# Shaping an antibody against a ParE-like toxin domain

An arginine projects from a helix of the target, placing a positive charge beside a patch of leucine and isoleucine side chains. It belongs to a type II toxin-antitoxin system ParE-like toxin domain-containing protein from Bacillota, and the binder facing it is an antibody Fv. All structures and binding effects described here are predicted by computation rather than measured in a laboratory.

Target sequence: MYELVVLNSAAKQLSKFDKPVRNKIIAVLGEIAANPFIGDRLKGDLATLYSYHLKAAGVEYRIAYQIKEQEVVVIVM

Starting design: VH: EVQLVQSGAEVKKPGASVKVSCKASGYNFTDHPIHWVRQAPGQGLEWIGYIFVEFDLNTYRRKFQGRVTMTADTSTSTVYMELSSLRSEDTAVYYCARLYYGGDDDDPSDYWGQGTLVTVSS VL: DVQVTQSPSSLSASVGDRVTITCRSSQSLDDSRGGNDLSWYLHKPGKAPQLLIYETSNRASGVPDRFSGSGSGTDFTLTISSLQPEDFATYYCQQIDRNRATFGQGTKVEIK

Backbone model:
């Protein structure tokens, strides 16, 4: 299990969502921390960046993250 | 108008524990990490760790792992830092802070508590 | 853990002097996507620390333009172009890496 790190910029983006969407995203972050390889590695030379796709309230969301030193670092949502 | 107000000074004996409070107002405190930083007499600033309430995350500097616990009470918008097995070298002013780093904010500012002196003496 | 070392540990200066403080990190900050950030703080006795510079070179709210920051990789600089009476204080650089903070040991700027 990886330690979850939510960067301030990602946390600020999360604060703009309605609570049901926020709660679903937070639950997904827990799943990513448990197995960070469920996301898709990004194409190109973006080393360890991953993207996880989810739908909430009929809208598609993407979570961008890195895997560093057994930590999952959430960068963008 | 963001404010962090800390509890008063404490005097403790070696081996005891101390629990310092930090009451936040002027923002939703669960949305930002609250960091704890201390300064011992004649020493520089030393980071202890942070609590990020929204994600139920606590991260401690390795030096303090096993001796520090950070908790929160959302009903009072208050975070706590408890340091156990106190020694004389833990004598310091302890600060809580909402640090600014990373992100595109319109008003890039830190917010710090006033500090809490903890004295550990026999 | 990331280590951050400042130079000098102290200096004496007069009002109007140009002051330069350097900061060296044990870990490169070139990958900003990993949450790496270098900040500078001012600290006076009896007061909480005050943020001066964030993200290497950006002044925090209300910070006068005589304060500037620069650097990259592992080497960073805080410059005070014309020292004022209120600038006599201890200055700290701070690296944030994945929400973990590390402060330098501090540089005390004293009146000559």
């Amino acid at each position: 299990m990886y330690e979850l790190v939510v960067l301030n910029s990602a946390a600020k983006q999360l604060s703009k969502f309605d609570k049901p969407v926020r709660n679903k995203i937070i639950a997904v972050l827990g799943e990513i921390a448990a197995n960070p390889f469920i996301g898709d590695r990004l194409k190109g030379d973006l080393a360890t960046l991953y993207s996880y796709h989810l739908k909430a309230a009929g809208v598609e969301y993407r979570i961008a993250y890195q895997i560093k030193e057994q930590e999952v670092v959430v960068i963008v949502m | 108008e963001v404010q962090l107000v800390q509890s008063g000074a404490e005097v403790k004996k070696p081996g005891a524990s101390v629990k310092v409070s930090c009451k936040a107002s002027g923002y939703n405190f669960t949305d930002h990490p609250i960091h704890w930083v201390r300064q011992a007499p004649g020493q520089g600033l030393e980071w202890i760790g942070y609590i990020f309430v929204e994600f139920d995350l606590n991260t401690y500097r390795r030096k303090f792992q096993g001796r520090v616990t950070m908790t929160a009470d959302t009903s009072t918008s208050t975070v706590y830092m408890e340091l156990s097995s106190l020694r004389s070298e833990d004598t310091a002013v302890y600060y809580c802070a909402r640090l600014y780093y990373g992100g595109d904010d319109d008003d890039p500012s830190d917010y710090w508590g006033q500090g809490t002196l903890v004295t550990v003496s026999s | 853990d990331v280590q951050v070392t400042q130079s000098p540990s102290s200096l004496s200066a007069s009002v109007g002097d140009r002051v330069t403080i350097t900061c060296r990190s044990s870990q490169s900050l070139d990958d900003s996507r990993g949450g790496n950030d270098l900040s500078w703080y001012l600290h006076k006795p009896g007061k909480a620390p005050q943020l001066l510079i964030y993200e290497t070179s950006n002044r925090a709210s209300g910070v006068p333009d005589r304060f500037s920051g620069s650097g990259s990789g592992t080497d960073f600089t805080l410059t005070i172009s014309s020292l004022q009476p209120e600038d006599f204080a201890t200055y700290y650089c701070q690296q944030i890496d994945r929400n973990r903070a590390t402060f330098g040991q501090g540089t005390k700027v004293e009146i000559k």

Numbering runs sequentially along each chain, not by an antibody scheme. At the start, heavy-chain Asp31 and Glu54 pair with that arginine, target Arg22, while heavy-chain Phe55 rests against target Val6, Leu14, Ile26 and Leu29. Heavy-chain CDR3 meets target Asn8 and Lys12, and light-chain CDR3 lies against the target's strands.

## Trial 1

Heavy-chain glutamate 54 to arginine, with heavy-chain glycine 102 to alanine, makes predicted binding much weaker than at the start. Glu54 forms a salt bridge with target Arg22 and leans on Ile26, while Gly102 only grazes target Asn8 and Ser9. The variant cannot be placed reliably. Repulsion between arginines is a plausible cause, though the alanine may contribute. The starting design remains the running best.

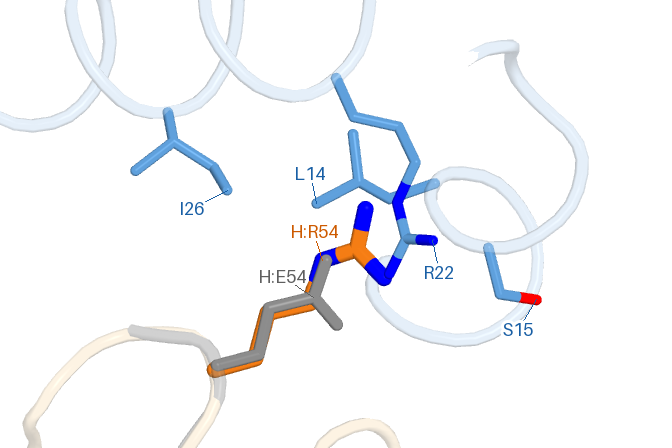
Heavy-chain glutamate 54 to arginine is overlaid on the earlier pose near target Arg22 and Ile26, with the old side chain gray, the new one orange and target residues blue. Only one of the repeated predictions is pictured each time, with dashes for its possible hydrogen bonds; the description keeps to bonds found in a majority of the models.

## Trial 2

With heavy-chain leucine 99 to valine and light-chain arginine 98 to glutamate, the design scores far below the running best. Leu99 merely brushes target Asn8. Arg98, however, hydrogen-bonds to the backbone of target Lys68, lies against Lys68 and Val73, and pairs with Glu69 and Glu71. No dependable pose emerges, but a glutamate would presumably be repelled by these acidic neighbors. Neither change is kept.

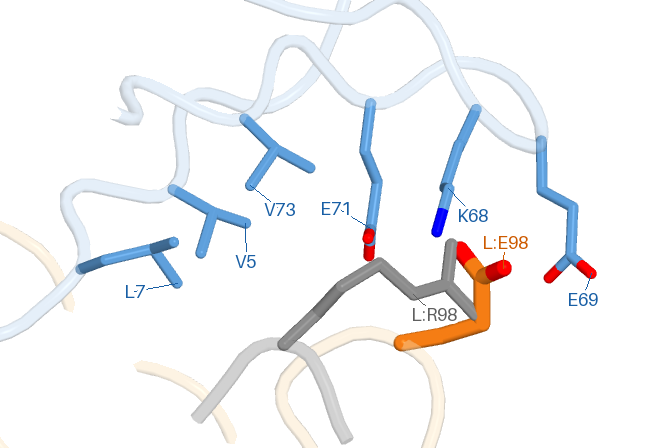
Light-chain arginine 98 to glutamate is overlaid on the earlier pose near target Lys68, Glu69 and Glu71.

## Trial 3

Changing heavy-chain tyrosine 100 to serine and light-chain arginine 98 to tyrosine gives a design much less likely to bind, by the model. Its placement is uncertain. Tyr100 has no lasting target contact, so suspicion falls on losing the charge of Arg98, although Tyr100 could help shape its own loop. Both changes are dropped.

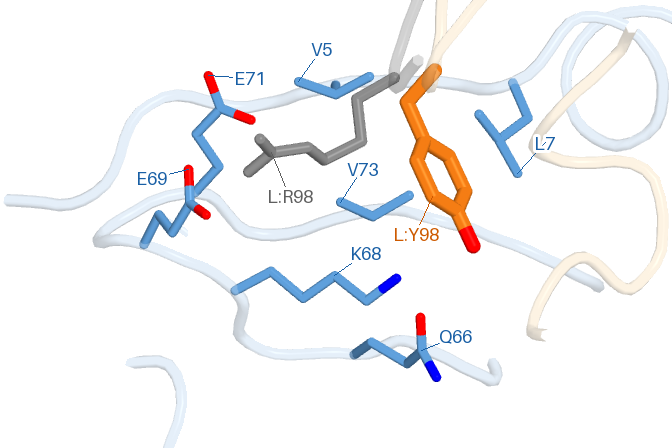
Light-chain arginine 98 to tyrosine is superimposed on the earlier pose beside target Glu69, Glu71 and Val73.

## Trial 4

Light-chain arginine 33 to isoleucine and light-chain arginine 98 to lysine together weaken predicted binding. Arg33 only skims target Leu7, Leu46, Leu49 and Ile75, and the new contacts are unresolved. Lysine keeps the positive charge at 98 but may not reproduce arginine's reach and hydrogen bonding. Either change could be responsible, and the running best stands.

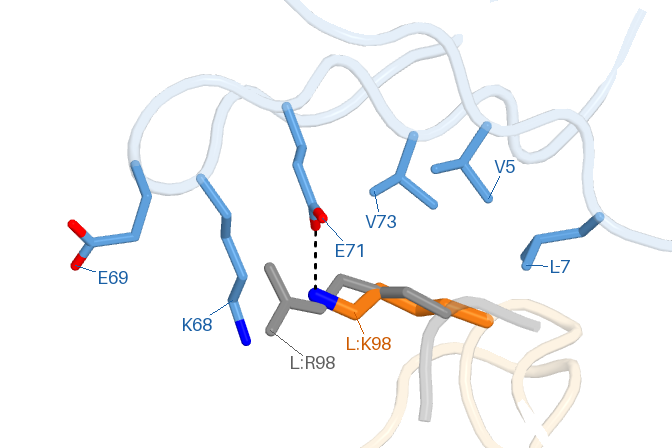
Light-chain arginine 98 to lysine is shown with target Lys68, Glu69 and Glu71.

## Trial 5

A variant with heavy-chain aspartate 104 to glutamine and light-chain arginine 33 to phenylalanine is expected to be a stronger binder. Where Asp104 hardly reaches target Lys12, Gln104 rests on target Asn8 and Ser9 and makes a backbone hydrogen bond with Lys12. Phe33 replaces arginine's glancing contacts with packing against target Leu46 and Leu49, a nonpolar surface that should suit its ring. These gains apparently outweigh the lost packing of heavy-chain Asp105 on target Lys12. Both changes enter the running best and share the credit.

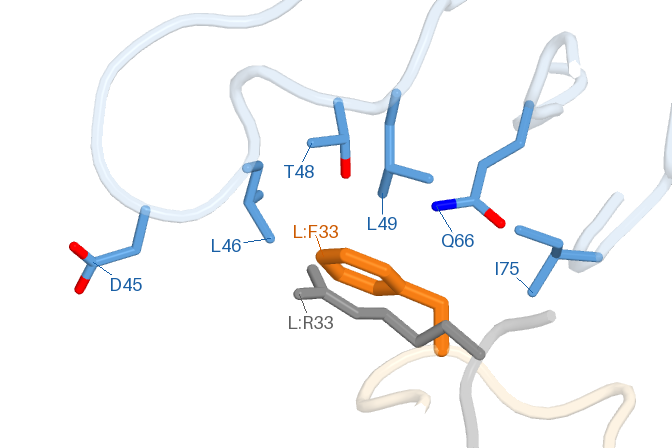
Light-chain arginine 33 to phenylalanine is shown among target Leu46, Leu49, Gln66 and Ile75.

## Trial 6

After heavy-chain glutamine 104 to tyrosine and light-chain arginine 98 to glutamine, predicted binding is much weaker. Neutral glutamine cannot replace the salt bridges to target Glu69 and Glu71, and tyrosine may fit poorly where Gln104 meets target Asn8 and Ser9. Without a trustworthy pose, both explanations are tentative. The changes are discarded.

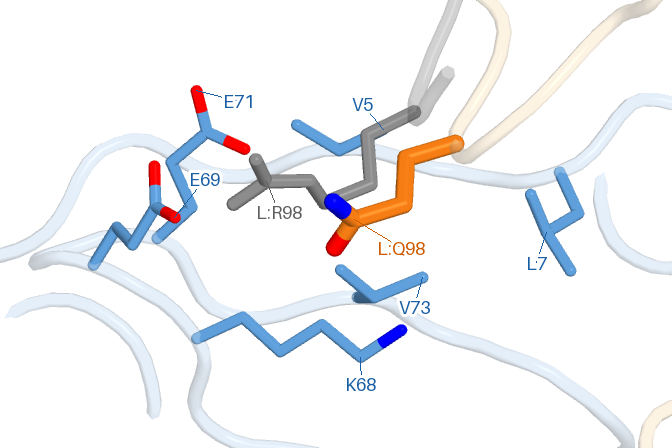
Light-chain arginine 98 to glutamine appears beside target Glu69, Glu71 and Val73.

## Trial 7

Heavy-chain glutamate 54 to glutamine plus light-chain arginine 98 to histidine scores far below the running best, which stays unchanged. Glutamine removes the charge facing target Arg22, while histidine, shorter than arginine and mostly neutral, is probably a poor partner for target Glu69 and Glu71. The model finds no convincing arrangement for the complex.

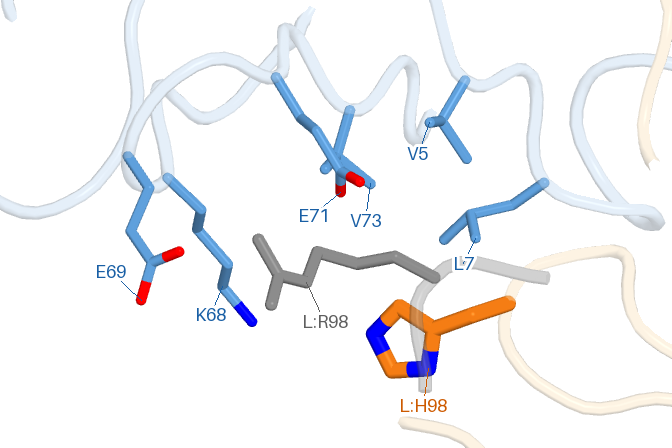
Light-chain arginine 98 to histidine is drawn with target Lys68, Glu69 and Glu71.

## Trial 8

Heavy-chain aspartate 31 to phenylalanine and heavy-chain glutamate 54 to methionine make the design more likely to bind, by the model. Asp31 has no stable contact in the running best, whereas Phe31 lies against target Ser15 and Arg22. Met54 gives up the salt bridge to Arg22 and settles on target Ala11. That bridge thus seems dispensable when nonpolar packing replaces it; an arginine offers a hydrocarbon stem and a flat face as well as a charge. The pair is carried forward.

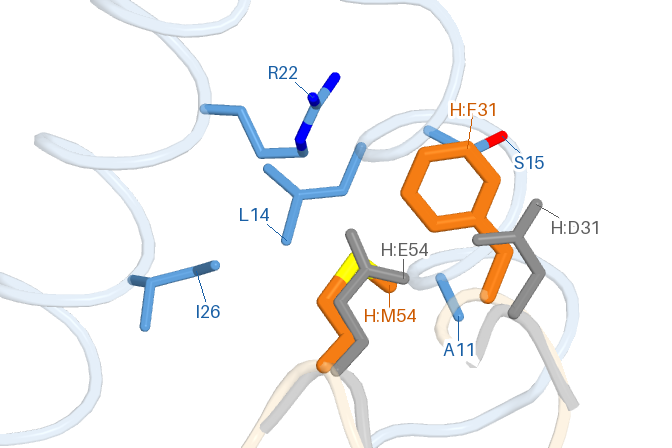
Heavy-chain glutamate 54 to methionine and aspartate 31 to phenylalanine appear with target Ala11, Ser15 and Arg22.

## Trial 9

With heavy-chain phenylalanine 31 to leucine and light-chain asparagine 99 to aspartate, the design is expected to be a much weaker binder. Leucine lacks the ring that covers target Ser15 and Arg22. Asn99 sits against target Val5 and hydrogen-bonds to the backbone of Val6, a bond aspartate could lose because its side chain cannot donate a hydrogen. No reliable pose confirms either idea, and neither change stays.

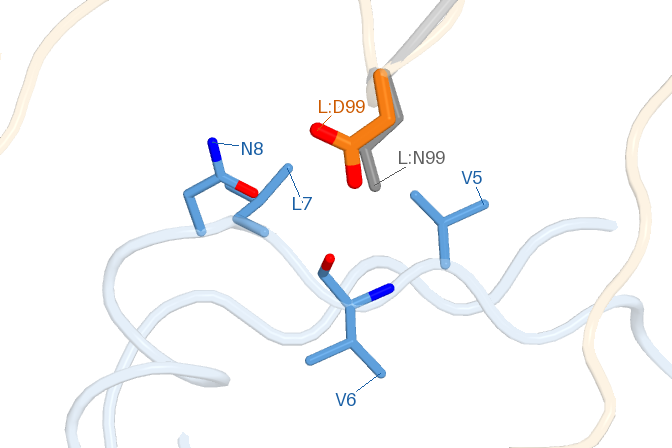
Light-chain asparagine 99 to aspartate is overlaid on the earlier pose by target Val5 and Val6.

## Trial 10

Heavy-chain leucine 57 to isoleucine, together with heavy-chain tyrosine 101 to leucine, scores above the running best and replaces it. Ile57 keeps the contact with target Leu4. Leu101 only brushes target Asn8, losing tyrosine's packing and backbone hydrogen bond, but heavy-chain Asp105 and Gly102 gain hydrogen bonds to Asn8. Heavy-chain Met54 moves from target Ala11 to Ile26, and heavy-chain Phe55 also leaves Ala11. The benefit may come from this rearrangement, since the changed residues' own contacts do not explain it.

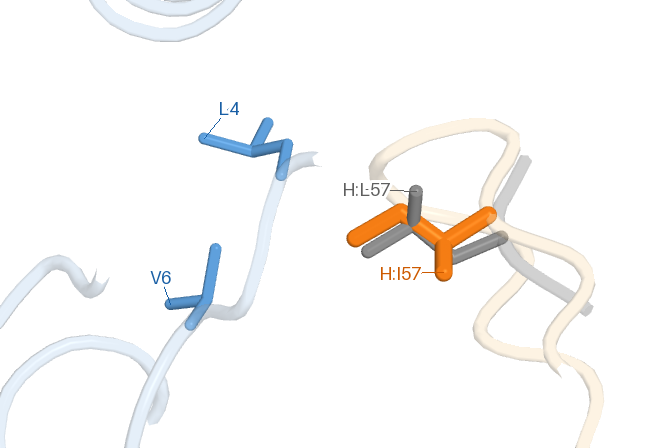
Heavy-chain leucine 57 to isoleucine is shown beside target Leu4 and Val6.

## Trial 11

Changing heavy-chain tyrosine 50 to alanine and light-chain phenylalanine 33 to tyrosine sharply weakens predicted binding. Tyr50 hardly meets target Val5 but may brace nearby loops. Phe33 now rests on target Leu49, Gln66 and Ile75, where an added hydroxyl could be costly to bury. The variant's own contacts are uncertain, and it is set aside.

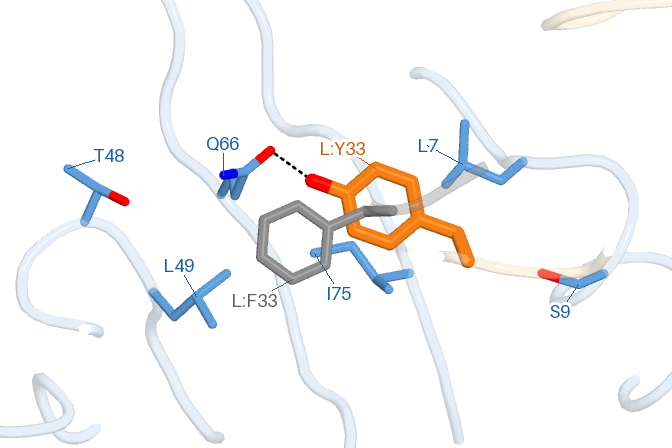
Light-chain phenylalanine 33 to tyrosine appears with target Leu7, Leu49, Gln66 and Ile75.

## Trial 12

Heavy-chain phenylalanine 55 to leucine and light-chain phenylalanine 33 to aspartate leave the design far less likely to bind, by the model. Leu55 retains target Val6, Leu14 and Ile26 but no longer reaches Leu29, and heavy-chain Met54 shifts from target Ile26 to Leu14. Asp33 contacts target Gln66 and Lys68 but abandons Leu49 and Ile75. Its new salt bridge with Lys68 apparently cannot repay the lost hydrophobic packing. Both phenylalanines stay.

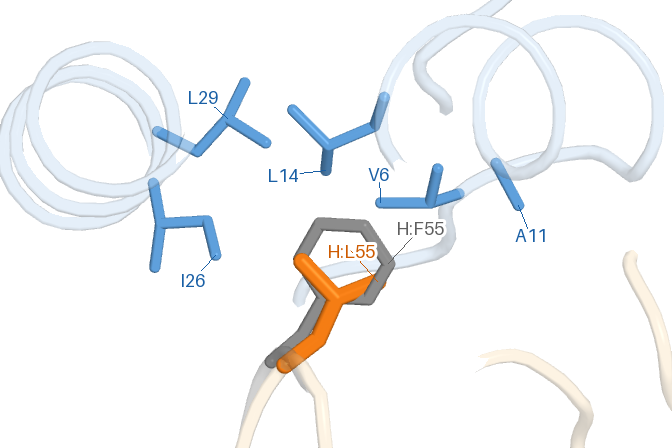
Heavy-chain phenylalanine 55 to leucine is drawn among target Val6, Leu14, Ile26 and Leu29.

## Trial 13

Light-chain phenylalanine 33 to tyrosine combined with light-chain asparagine 99 to aspartate scores far below the running best and is not retained. No credible pose results. Packing around target Leu49 and the hydrogen bond to target Val6 may both suffer. Each change has already appeared in an unfavorable pair, but neither is tested alone.

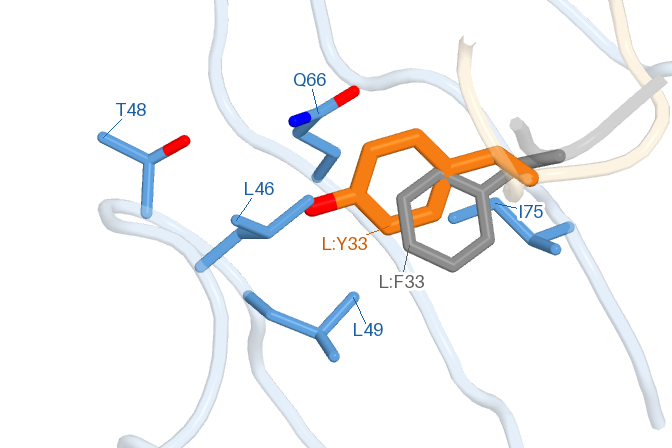
Light-chain phenylalanine 33 to tyrosine is shown near target Leu46, Leu49, Gln66 and Ile75.

## Trial 14

With light-chain glycine 35 to tryptophan and light-chain arginine 100 to asparagine, predicted binding is much weaker. Gly35 lightly touches target Leu7, where a bulky ring might not fit, and asparagine cannot maintain the salt bridges from Arg100 to target Glu3 and Glu71. The complex is too uncertain to separate these effects, and both changes are dropped.

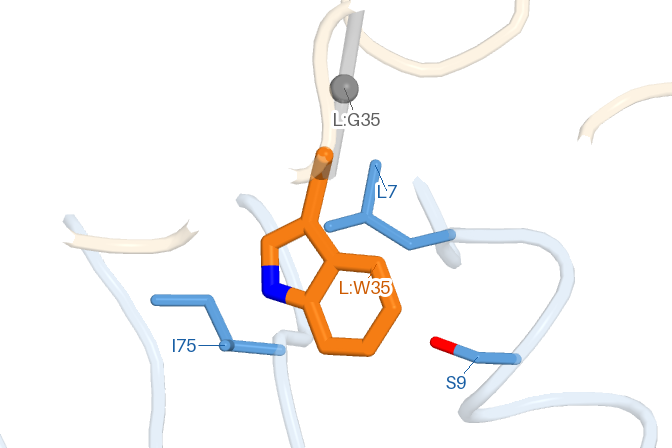
Light-chain glycine 35 to tryptophan appears beside target Leu7, Ser9 and Ile75.

## Trial 15

A design with heavy-chain phenylalanine 31 to threonine and heavy-chain aspartate 105 to asparagine is expected to be a weaker binder. Thr31 keeps target Ser15 but loses Arg22. Asn105 only grazes target Lys12, giving up aspartate's packing and salt bridge there and its hydrogen bond to target Asn8. Heavy-chain Met54 trades target Ile26 for Ser15, and heavy-chain Phe55 regains target Ala11, seemingly too little compensation. The running best holds.

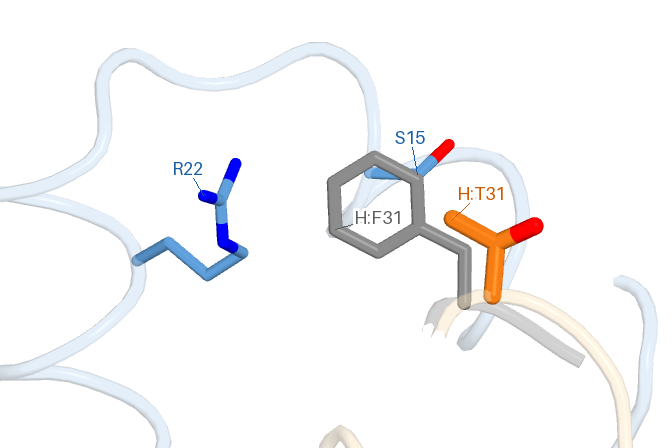
Heavy-chain phenylalanine 31 to threonine is shown with target Ser15 and Arg22.

## The overall best

The design from trial 10 ranks highest, with predicted binding far stronger than at the start. It carries heavy-chain Phe31, Met54, Ile57, Leu101 and Gln104, and light-chain Phe33.

Final design: VH: EVQLVQSGAEVKKPGASVKVSCKASGYNFTFHPIHWVRQAPGQGLEWIGYIFVMFDINTYRRKFQGRVTMTADTSTSTVYMELSSLRSEDTAVYYCARLYLGGQDDDPSDYWGQGTLVTVSS VL: DVQVTQSPSSLSASVGDRVTITCRSSQSLDDSFGGNDLSWYLHKPGKAPQLLIYETSNRASGVPDRFSGSGSGTDFTLTISSLQPEDFATYYCQQIDRNRATFGQGTKVEIK

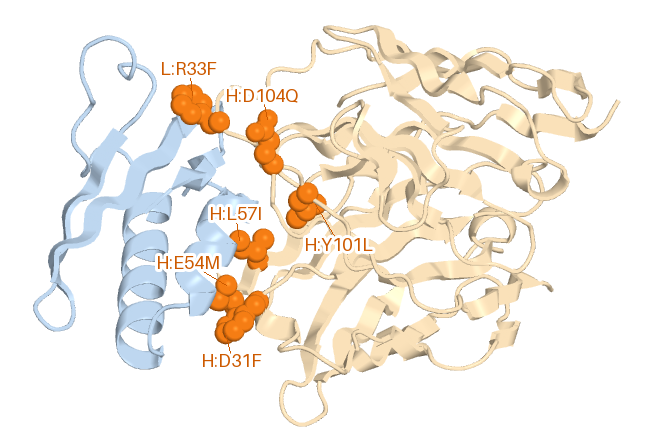
The whole final complex shows the target in pale blue, the binder in pale orange and side chains that differ from the start as orange spheres.

## What this target wants

The predictions favor a hydrophobic center: heavy-chain Phe55 reaching target Leu29, flanked by nonpolar heavy-chain Phe52, Met54 and Ile57. They also favor phenylalanine at heavy-chain 31, against target Ser15 and Arg22, and at light-chain 33, against target Leu49, Gln66 and Ile75.

Around this packing, they favor matched polar partners. Light-chain Arg98 and Arg100 face target Glu71, with Arg100 also reaching Glu3. Heavy-chain Asp105 and Asp106 face target Lys12, and light-chain Asn99 hydrogen-bonds to the backbone of target Val6.

Because the changes come in pairs, advice on single positions remains an inference. With that caution, the predictions argue against replacing those light-chain arginines, shrinking the phenylalanines, adding a hydroxyl or negative charge at light-chain 33, placing an acid at light-chain 99, or setting a positive charge opposite target Arg22.